# A helical minibinder against a GRAM domain

The starting design was an 84-residue minibinder with three helices. Helix 1 lay against loops of the target, a GRAM domain-containing protein from Bacillaceae, while helix 3 ran across its strands.

Target: MKETAVYDGLANVFKGKEAVGGKLYLTNDALIHKAHAANVQKEDVVIPLSEITGVTPKKSFMVLPNRLVVHTKDGQDFVFVVYKRDVWMEKLTNKLVVS

Starting design: QLPEDFDEDVYQFIAEFYKAMVKYIKKKGGGDSKEAKKLIRKARKIFRAFERAFKNGDREAALEANQQFAQLELEVEQAVAKQQ

Predicted starting complex, target first:
């Protein structure tokens, strides 16, 4: 069956010059961003954990620790703006190491 | 009641986000210029909308304000890049 998330939270993802609001879900095998209902026409972002080569913490406005940059095997980066960024880092790192 | 996805920790972080953005615009985004003041007015309006949404338990308004903050963050970064 499905994607019971082991962790989730509000997150925005940057798509070019646009920020898409929604929620970020960590499942046993994927990181998934689902847009808010107001953005229902926007596509989900689905990143299999097996495609992730690293996660880099970044700051907003030079001071706020609220960004995750997810790097993938094809060289594509995904920038997520999250709350409790250090919790996200811990959860993701644990999933990527324990595989 | 609070919006479903916004607890008090998230509210506090959004308040800190707003404060940091305003300070950043003043420091790096043009100081007292008309462009910087316009960005700061946008930030204030969004934060007031967020405050109202939180007090009223209006989940959709809180999500919209959060989306608007994310979009304004990109606009602020573009403005700062032009100052460099």
């Amino acid at each position: 069956m499905k994607e019971t998330a082991v962790y989730d939270g509000l997150a925005n993802v940057f798509k070019g010059k646009e920020a898409v609001g929604g929620k970020l879900y960590l499942t046993n095998d994927a990181l998934i961003h689902k847009a808010h209902a107001a953005n229902v026409q926007k596509e989900d972002v689905v990143i299999p954990l097996s495609e992730i080569t690293g996660v880099t913490p970044k700051k907003s406005f030079m001071v706020l620790p609220n960004r995750l940059v997810v790097h993938t095997k094809d060289g594509q980066d995904f920038v997520f703006v999250v709350y409790k960024r250090d919790v996200w880092m811990e959860k993701l790192t644990n999933k990527l190491v324990v595989s | 009641q609070l919006p479903e996805d916004f607890d008090e920790d998230v509210y506090q972080f959004i308040a800190e986000f707003y404060k940091a953005m305003v300070k950043y615009i003043k420091k790096k985004g043009g100081g007292d210029s008309k462009e910087a003041k316009k960005l700061i007015r946008k930030a204030r309006k969004i934060f007031r909308a967020f405050e109202r949404a939180f007090k009223n338990g209006d989940r959709e308004a809180a999500l919209e304000a959060n989306q608007q903050f994310a979009q304004l963050e990109l606009e602020v970064e573009q403005a700062v890049a032009k100052q460099q």

All structures and binding outcomes here came from computational prediction, not measurement. Each step mutated the best design so far, called the reference. Mutated positions are always the binder's, and the residues they touch are the target's.

## Helix 3 and the target's strands

We began with E to M at position 73, where the glutamate hydrogen-bonded to S60, touched F61 and formed a salt bridge with R67. Predicted affinity held steady, so the reference stayed. Methionine lay against F14, F61, R67 and V81, perhaps repaying the lost polar bonds with hydrophobic contact.

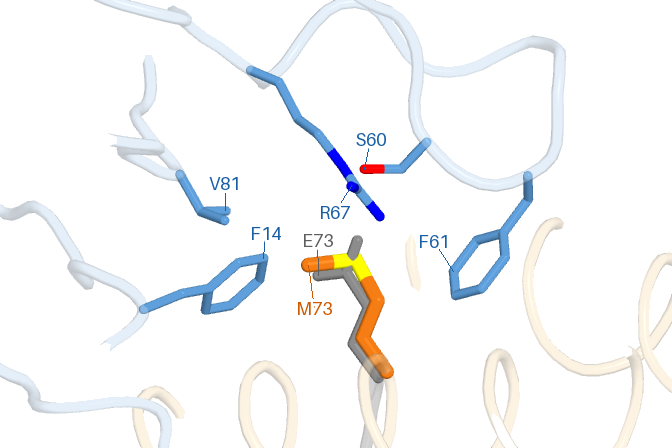
E to M at position 73 near target F14, F61, R67 and V81, with the old side chain gray, the new orange and the target's residues blue. In every panel, a dashed line is a polar contact in that particular model; the discussion ignores those that don't recur across predictions.

Next came F to E at position 13, L to E at 63 and Q to K at 67. The old residues touched N66 and Y83, H36, and the A19 to G21 stretch, respectively. Against the reference, the prediction was worse. Binder E13 bonded to the K84 backbone and E63 kept H36, but the lysine lost glutamine's backbone hydrogen bonds, one possible cost.

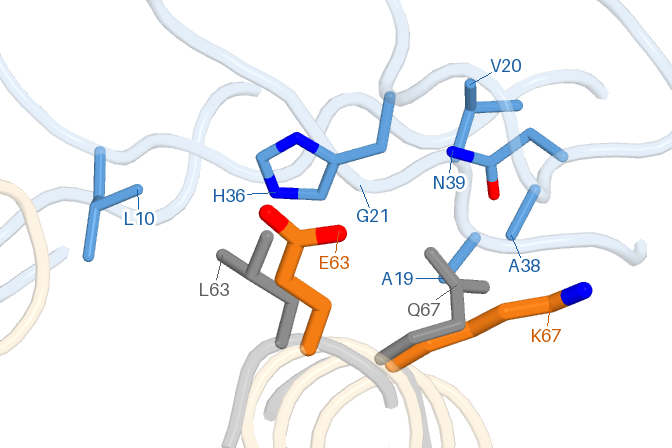
Q to K at position 67 and L to E at 63, near target A19, G21 and H36.

We then examined E to L at position 16, Q to M at 71 and L to Y at 74. Position 16 grazed L64, 71 bonded to the K17 and A19 backbone, and 74 rested on F14, K17 and E18. Predicted binding was diminished. Methionine could not make those bonds, and tyrosine kept only K17; either loss may have mattered.

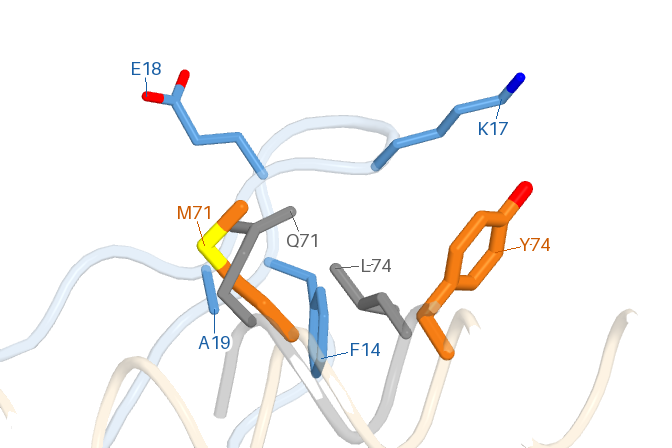
L to Y at position 74 and Q to M at 71, near target F14, K17 and A19.

Another step combined F to V at position 13, K to H at 28, A to E at 70 and L to S at 74. Position 28 had skimmed M62 and 70 sat on N12, with 13 and 74 as before. Predicted affinity fell sharply. No reliable pose emerged, leaving no contacts to explain why.

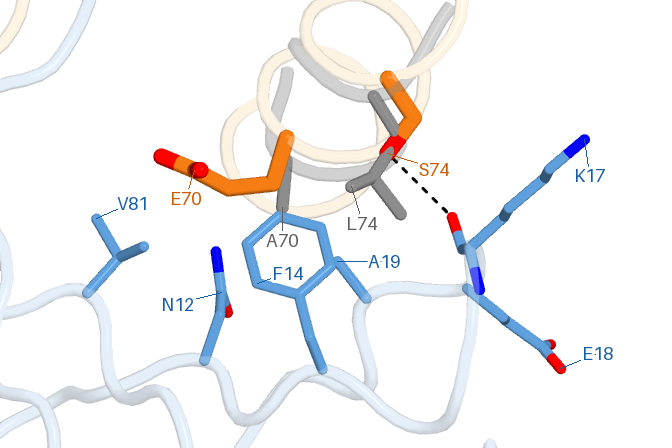
A to E at position 70 and L to S at 74, near target N12 and F14.

## Helix 1 and the target's loops

Then came F to M at position 13, I to A at 14, F to L at 17 and A to G at 70. Positions 13 and 14 leaned on Y83, 17 on F61 and L64, and 70 on N12. This variant was predicted to bind better and became the reference. The helix 1 replacements kept those partners, while binder E60 gained H36 and binder V76 gained F61. Smaller side chains may have let the helices settle, though no mutation could be credited alone.

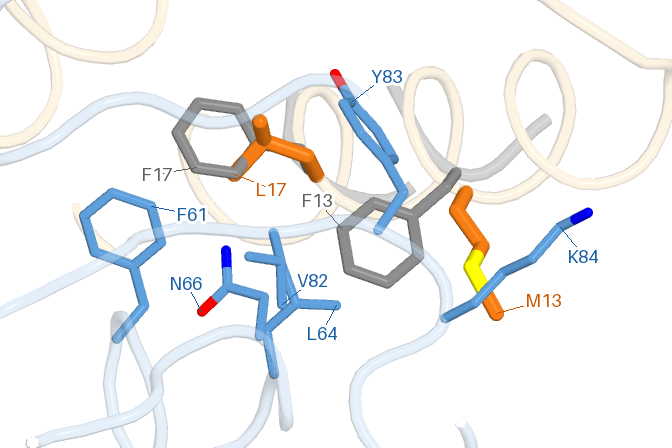
F to L at position 17 and F to M at 13, near target F61, L64 and Y83.

We examined D to E at position 9, M to W at 21 and L to W at 74, where the old residues grazed K84, touched F61 and covered F14 and K17 to A19, respectively. Modelled binding was weakened. Despite a new salt bridge to K84 and contact with L64, tryptophan 74 held only K17, perhaps fitting poorly there.

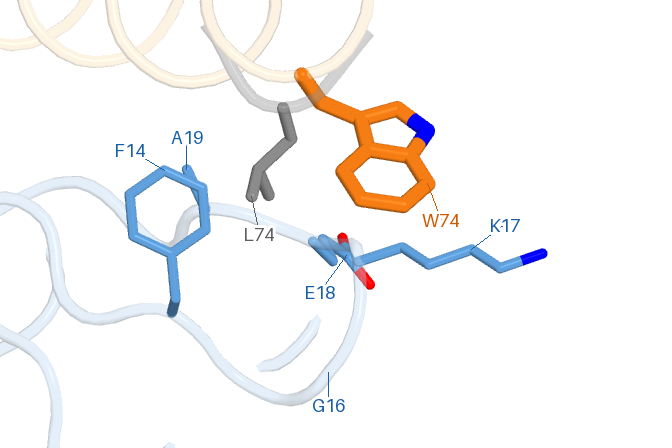
L to W at position 74, near target F14 and K17.

The next step made D to N at position 9, A to L at 20 and L to H at 74. The aspartate grazed K84, the alanine grazed F61 and V63, and the leucine covered its F14 patch. Predicted affinity dropped steeply. The new leucine reached L64, but histidine retained only K17, again suggesting a cost to uncovering F14.

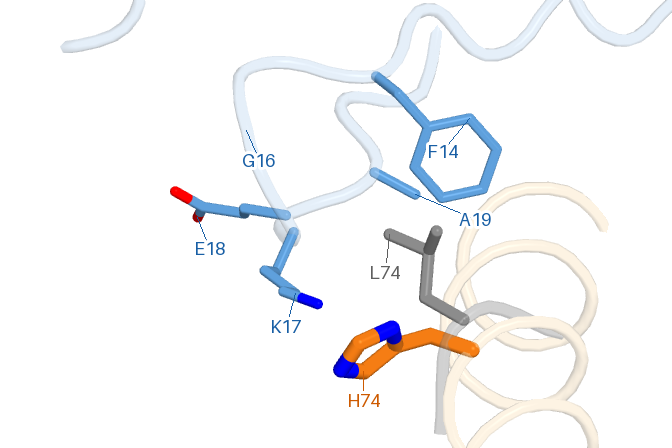
L to H at position 74, near target F14 and K17.

We tried L to F at position 17, Y to L at 24, E to D at 60 and E to K at 77. These touched F61 and L64, F61 and M62, H36, and R67, respectively. The prediction fell below the reference. Phenylalanine kept both partners, but M62 and the H36 bond were lost, and lysine replaced a salt bridge with likely repulsion from R67.

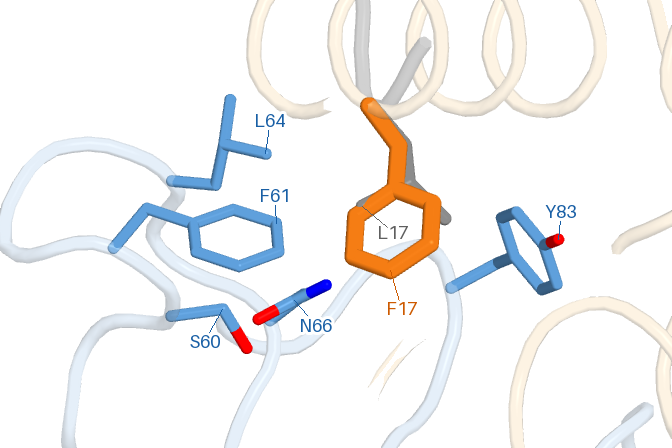
L to F at position 17, near target F61 and L64.

## Around target F14 and R67

Next we examined N to R at position 66, E to N at 73, L to V at 74 and Q to M at 78. Position 66 bonded to N12 and Y83, 73 to S60 and R67, 74 covered the F14 patch, and 78 grazed K17. Predicted binding was greatly diminished. Arginine added contacts with L10 and A11, but asparagine kept only F61 and valine lost E18 and A19, losses that plausibly outweighed the gain.

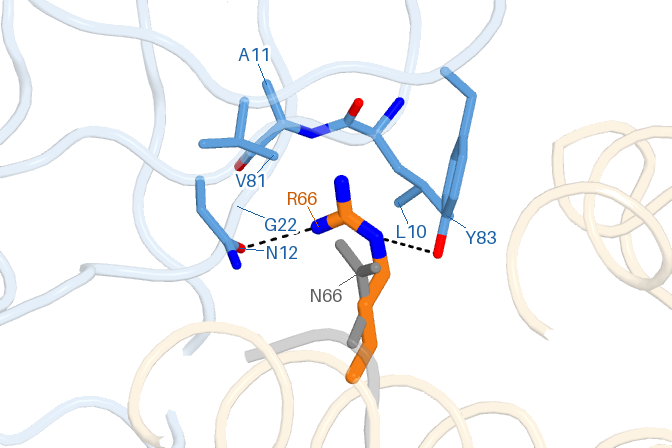
N to R at position 66, near target L10, N12 and Y83.

A single mutation, E to R at position 73, replaced the glutamate paired with R67. Predicted affinity went far down. Arginine touched F14 and F61 but brought its positive charge beside R67. Since neutral methionine had been tolerated, repulsion seemed likelier than the missing salt bridge to be the cause.

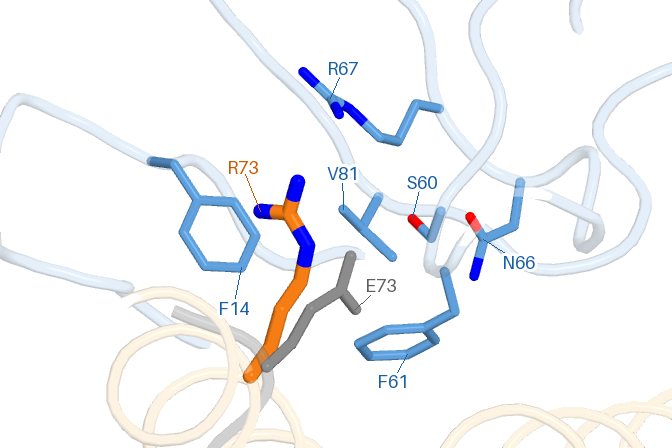
E to R at position 73, near target F14, F61 and R67.

Then came V to I at position 10, L to A at 17, A to E at 20 and E to H at 77. The old residues met Y83, F61 and L64, the edge of F61 and V63, and R67, respectively. The prediction roughly matched the reference, which stayed. Alanine loosened its contacts, but isoleucine added K84, glutamate touched V63 and histidine hydrogen-bonded to R67, possibly balancing out.

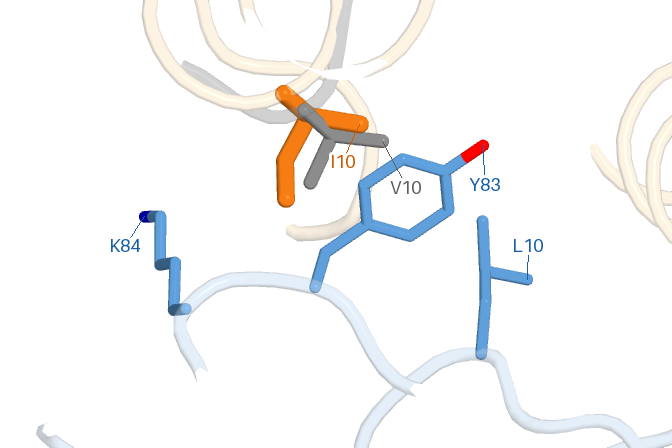
V to I at position 10, near target Y83 and K84.

We examined L to N at position 74 alone, replacing the leucine over F14 and K17 to A19. Predicted binding was reduced. Asparagine bonded to the K17 backbone but left the other partners, suggesting that a hydrogen bond could not replace leucine's hydrophobic fit.

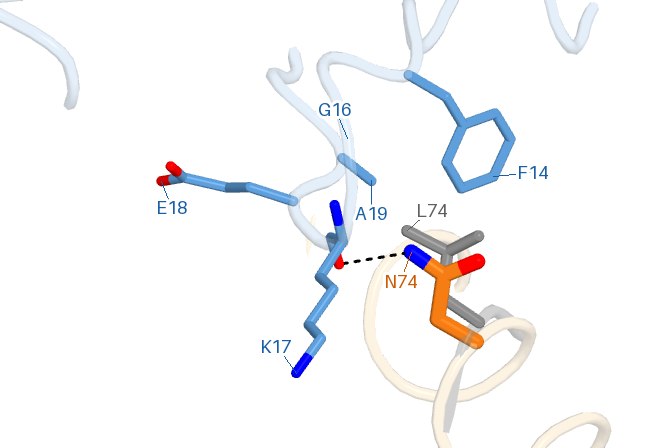
L to N at position 74, near target F14 and K17.

## Along helix 1

With Y to R at position 24, we changed a residue resting on F61 and M62. Expected affinity stayed about level, and the reference was kept. Arginine still touched F61, so the M62 contact appeared dispensable.

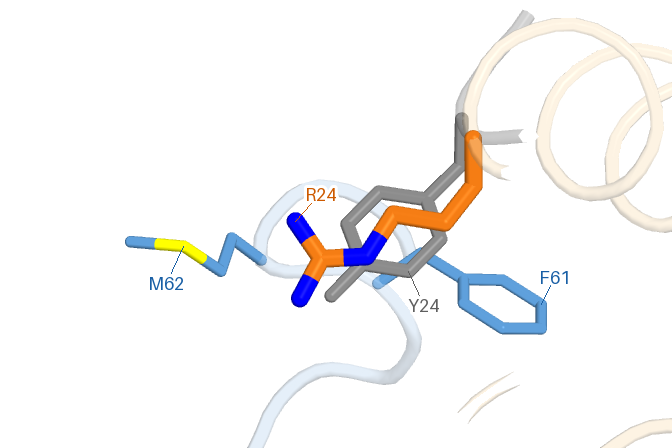
Y to R at position 24, near target F61 and M62.

Next was M to E at position 13, where methionine lay on Y83 and K84. The prediction improved, making this the reference. Glutamate kept Y83 and hydrogen-bonded to the K84 backbone, a likely source of the gain. It had made that bond in the earlier losing trio too, which pointed suspicion at its companions there.

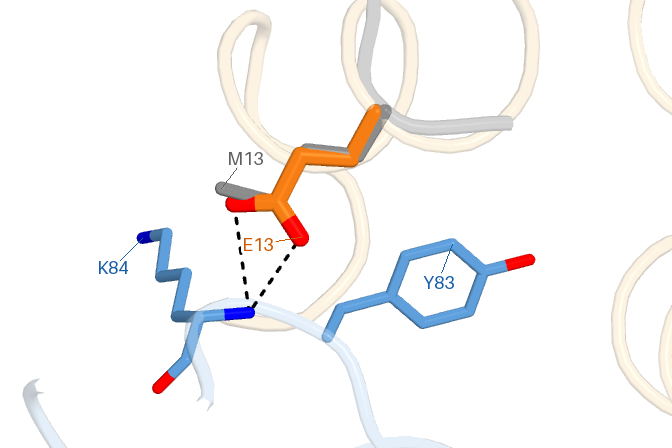
M to E at position 13, near target Y83 and K84.

## Across both helices

We examined A to V at position 20, Q to W at 71 and E to M at 73. Alanine grazed F61 and V63, glutamine bonded to the K17 and A19 backbone, and glutamate held S60 and R67. Predicted binding was enhanced, and all three were carried forward. Valine met F61, V63 and L64, tryptophan lay on A19 and bonded to its backbone, and methionine touched F14, F61 and V81. Added hydrophobic contact probably helped, although methionine alone had earlier made no clear difference.

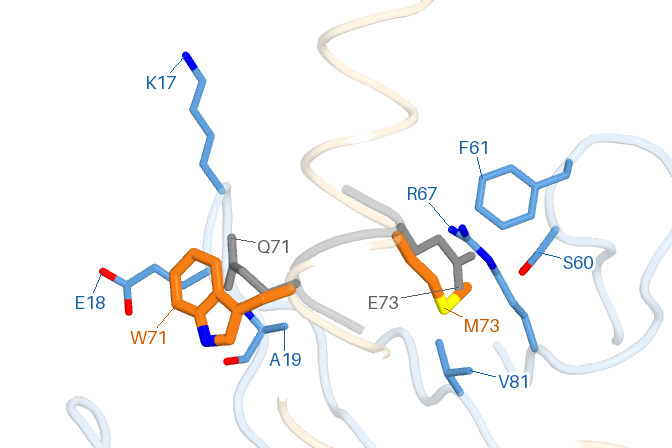
E to M at position 73 and Q to W at 71, near target A19, F61 and V81.

Another step made E to S at position 4, Q to K at 67 and W to Q at 71. Position 4 had no lasting partner, 67 touched G21 and N39, and 71 held A19. Predicted affinity barely moved, so the reference stood. Lysine gained a salt bridge to E18 and glutamine regained the K17 backbone, so tryptophan seemed replaceable in this company.

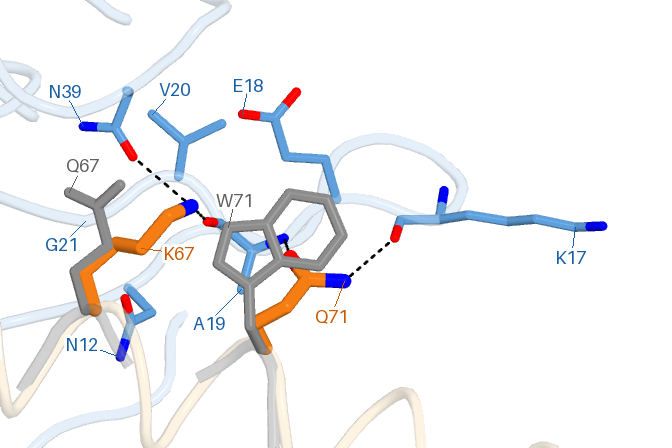
Q to K at position 67 and W to Q at 71, near target K17, E18 and A19.

Then came E to D at position 60, L to M at 63, Q to K at 67 and M to K at 73. Positions 60 and 63 both touched H36, 67 met G21 and N39, and 73 sat on F14, F61 and V81. The prediction was far worse than the reference, with no trustworthy pose. Positive charge near R67 was a suspect, though not isolated here.

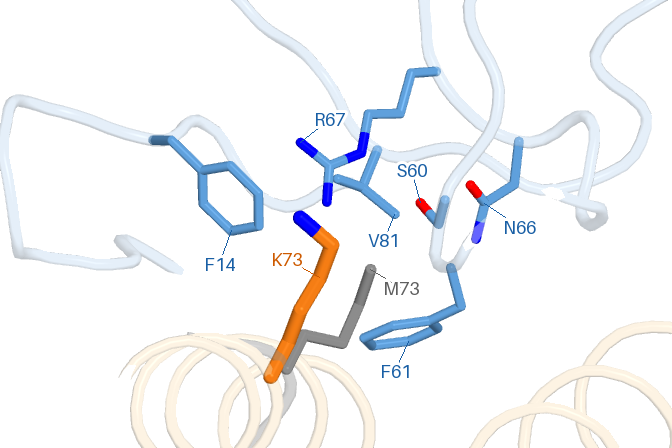
M to K at position 73, laid onto the earlier design's pose near target F14, F61 and R67.

We examined D to Y at position 5, E to W at 13 and L to W at 74. These had held a salt bridge to K23, the K84 backbone bond, and F14, E18 and A19, respectively. Predicted binding was diminished. Tryptophan 13 spread from P65 to R85, but both polar links vanished and tryptophan 74 touched only K17. Broader contact apparently could not compensate.

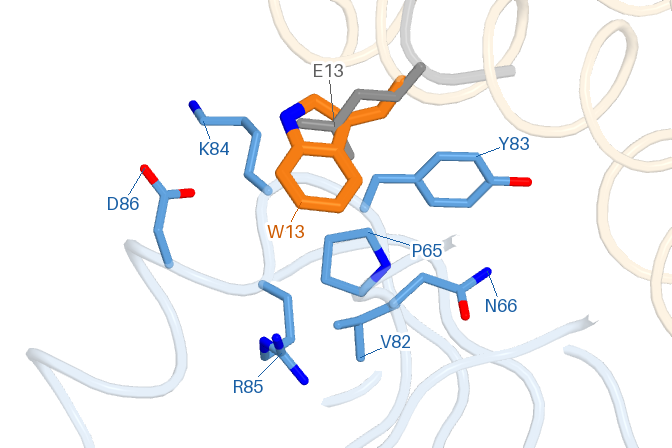
E to W at position 13, near target P65, Y83, K84 and R85.

## What this target wants

The best design carried E13, A14, L17, V20, G70, W71 and M73. It had a confidently modelled interface and was predicted to bind far better than the start.

Final design: QLPEDFDEDVYQEAAELYKVMVKYIKKKGGGDSKEAKKLIRKARKIFRAFERAFKNGDREAALEANQQFGWLMLEVEQAVAKQQ

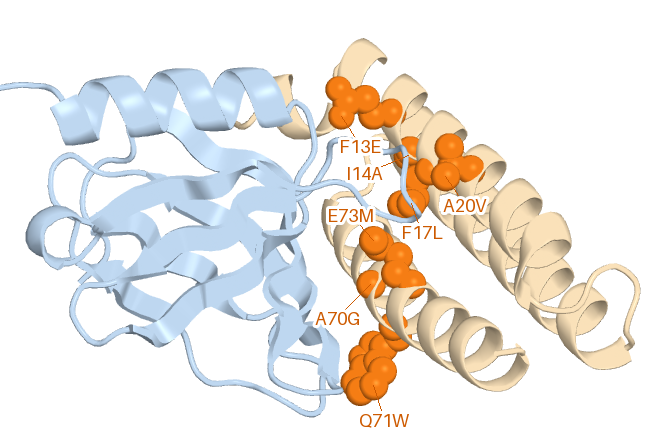
The final complex, target pale blue and binder pale orange, with side chains that differ from the start as orange spheres.

The predictions favored modest hydrophobic side chains at binder positions 17 and 20, facing the target's F61 to L64 loop, and small residues at 14 and 70, though these were only tested in groups. At 13 they favored glutamate, touching target Y83 and bonding to the K84 backbone. Position 71 accepted glutamine or tryptophan, both able to bond to the target's A19 backbone, and 24 tolerated arginine.

On helix 3, they favored leucine at 74 over target F14; every variant replacing it fared worse. Position 73 took methionine or glutamate. Above all, the predictions argued against positive charge near target R67, clearly at binder position 73 and possibly at 77.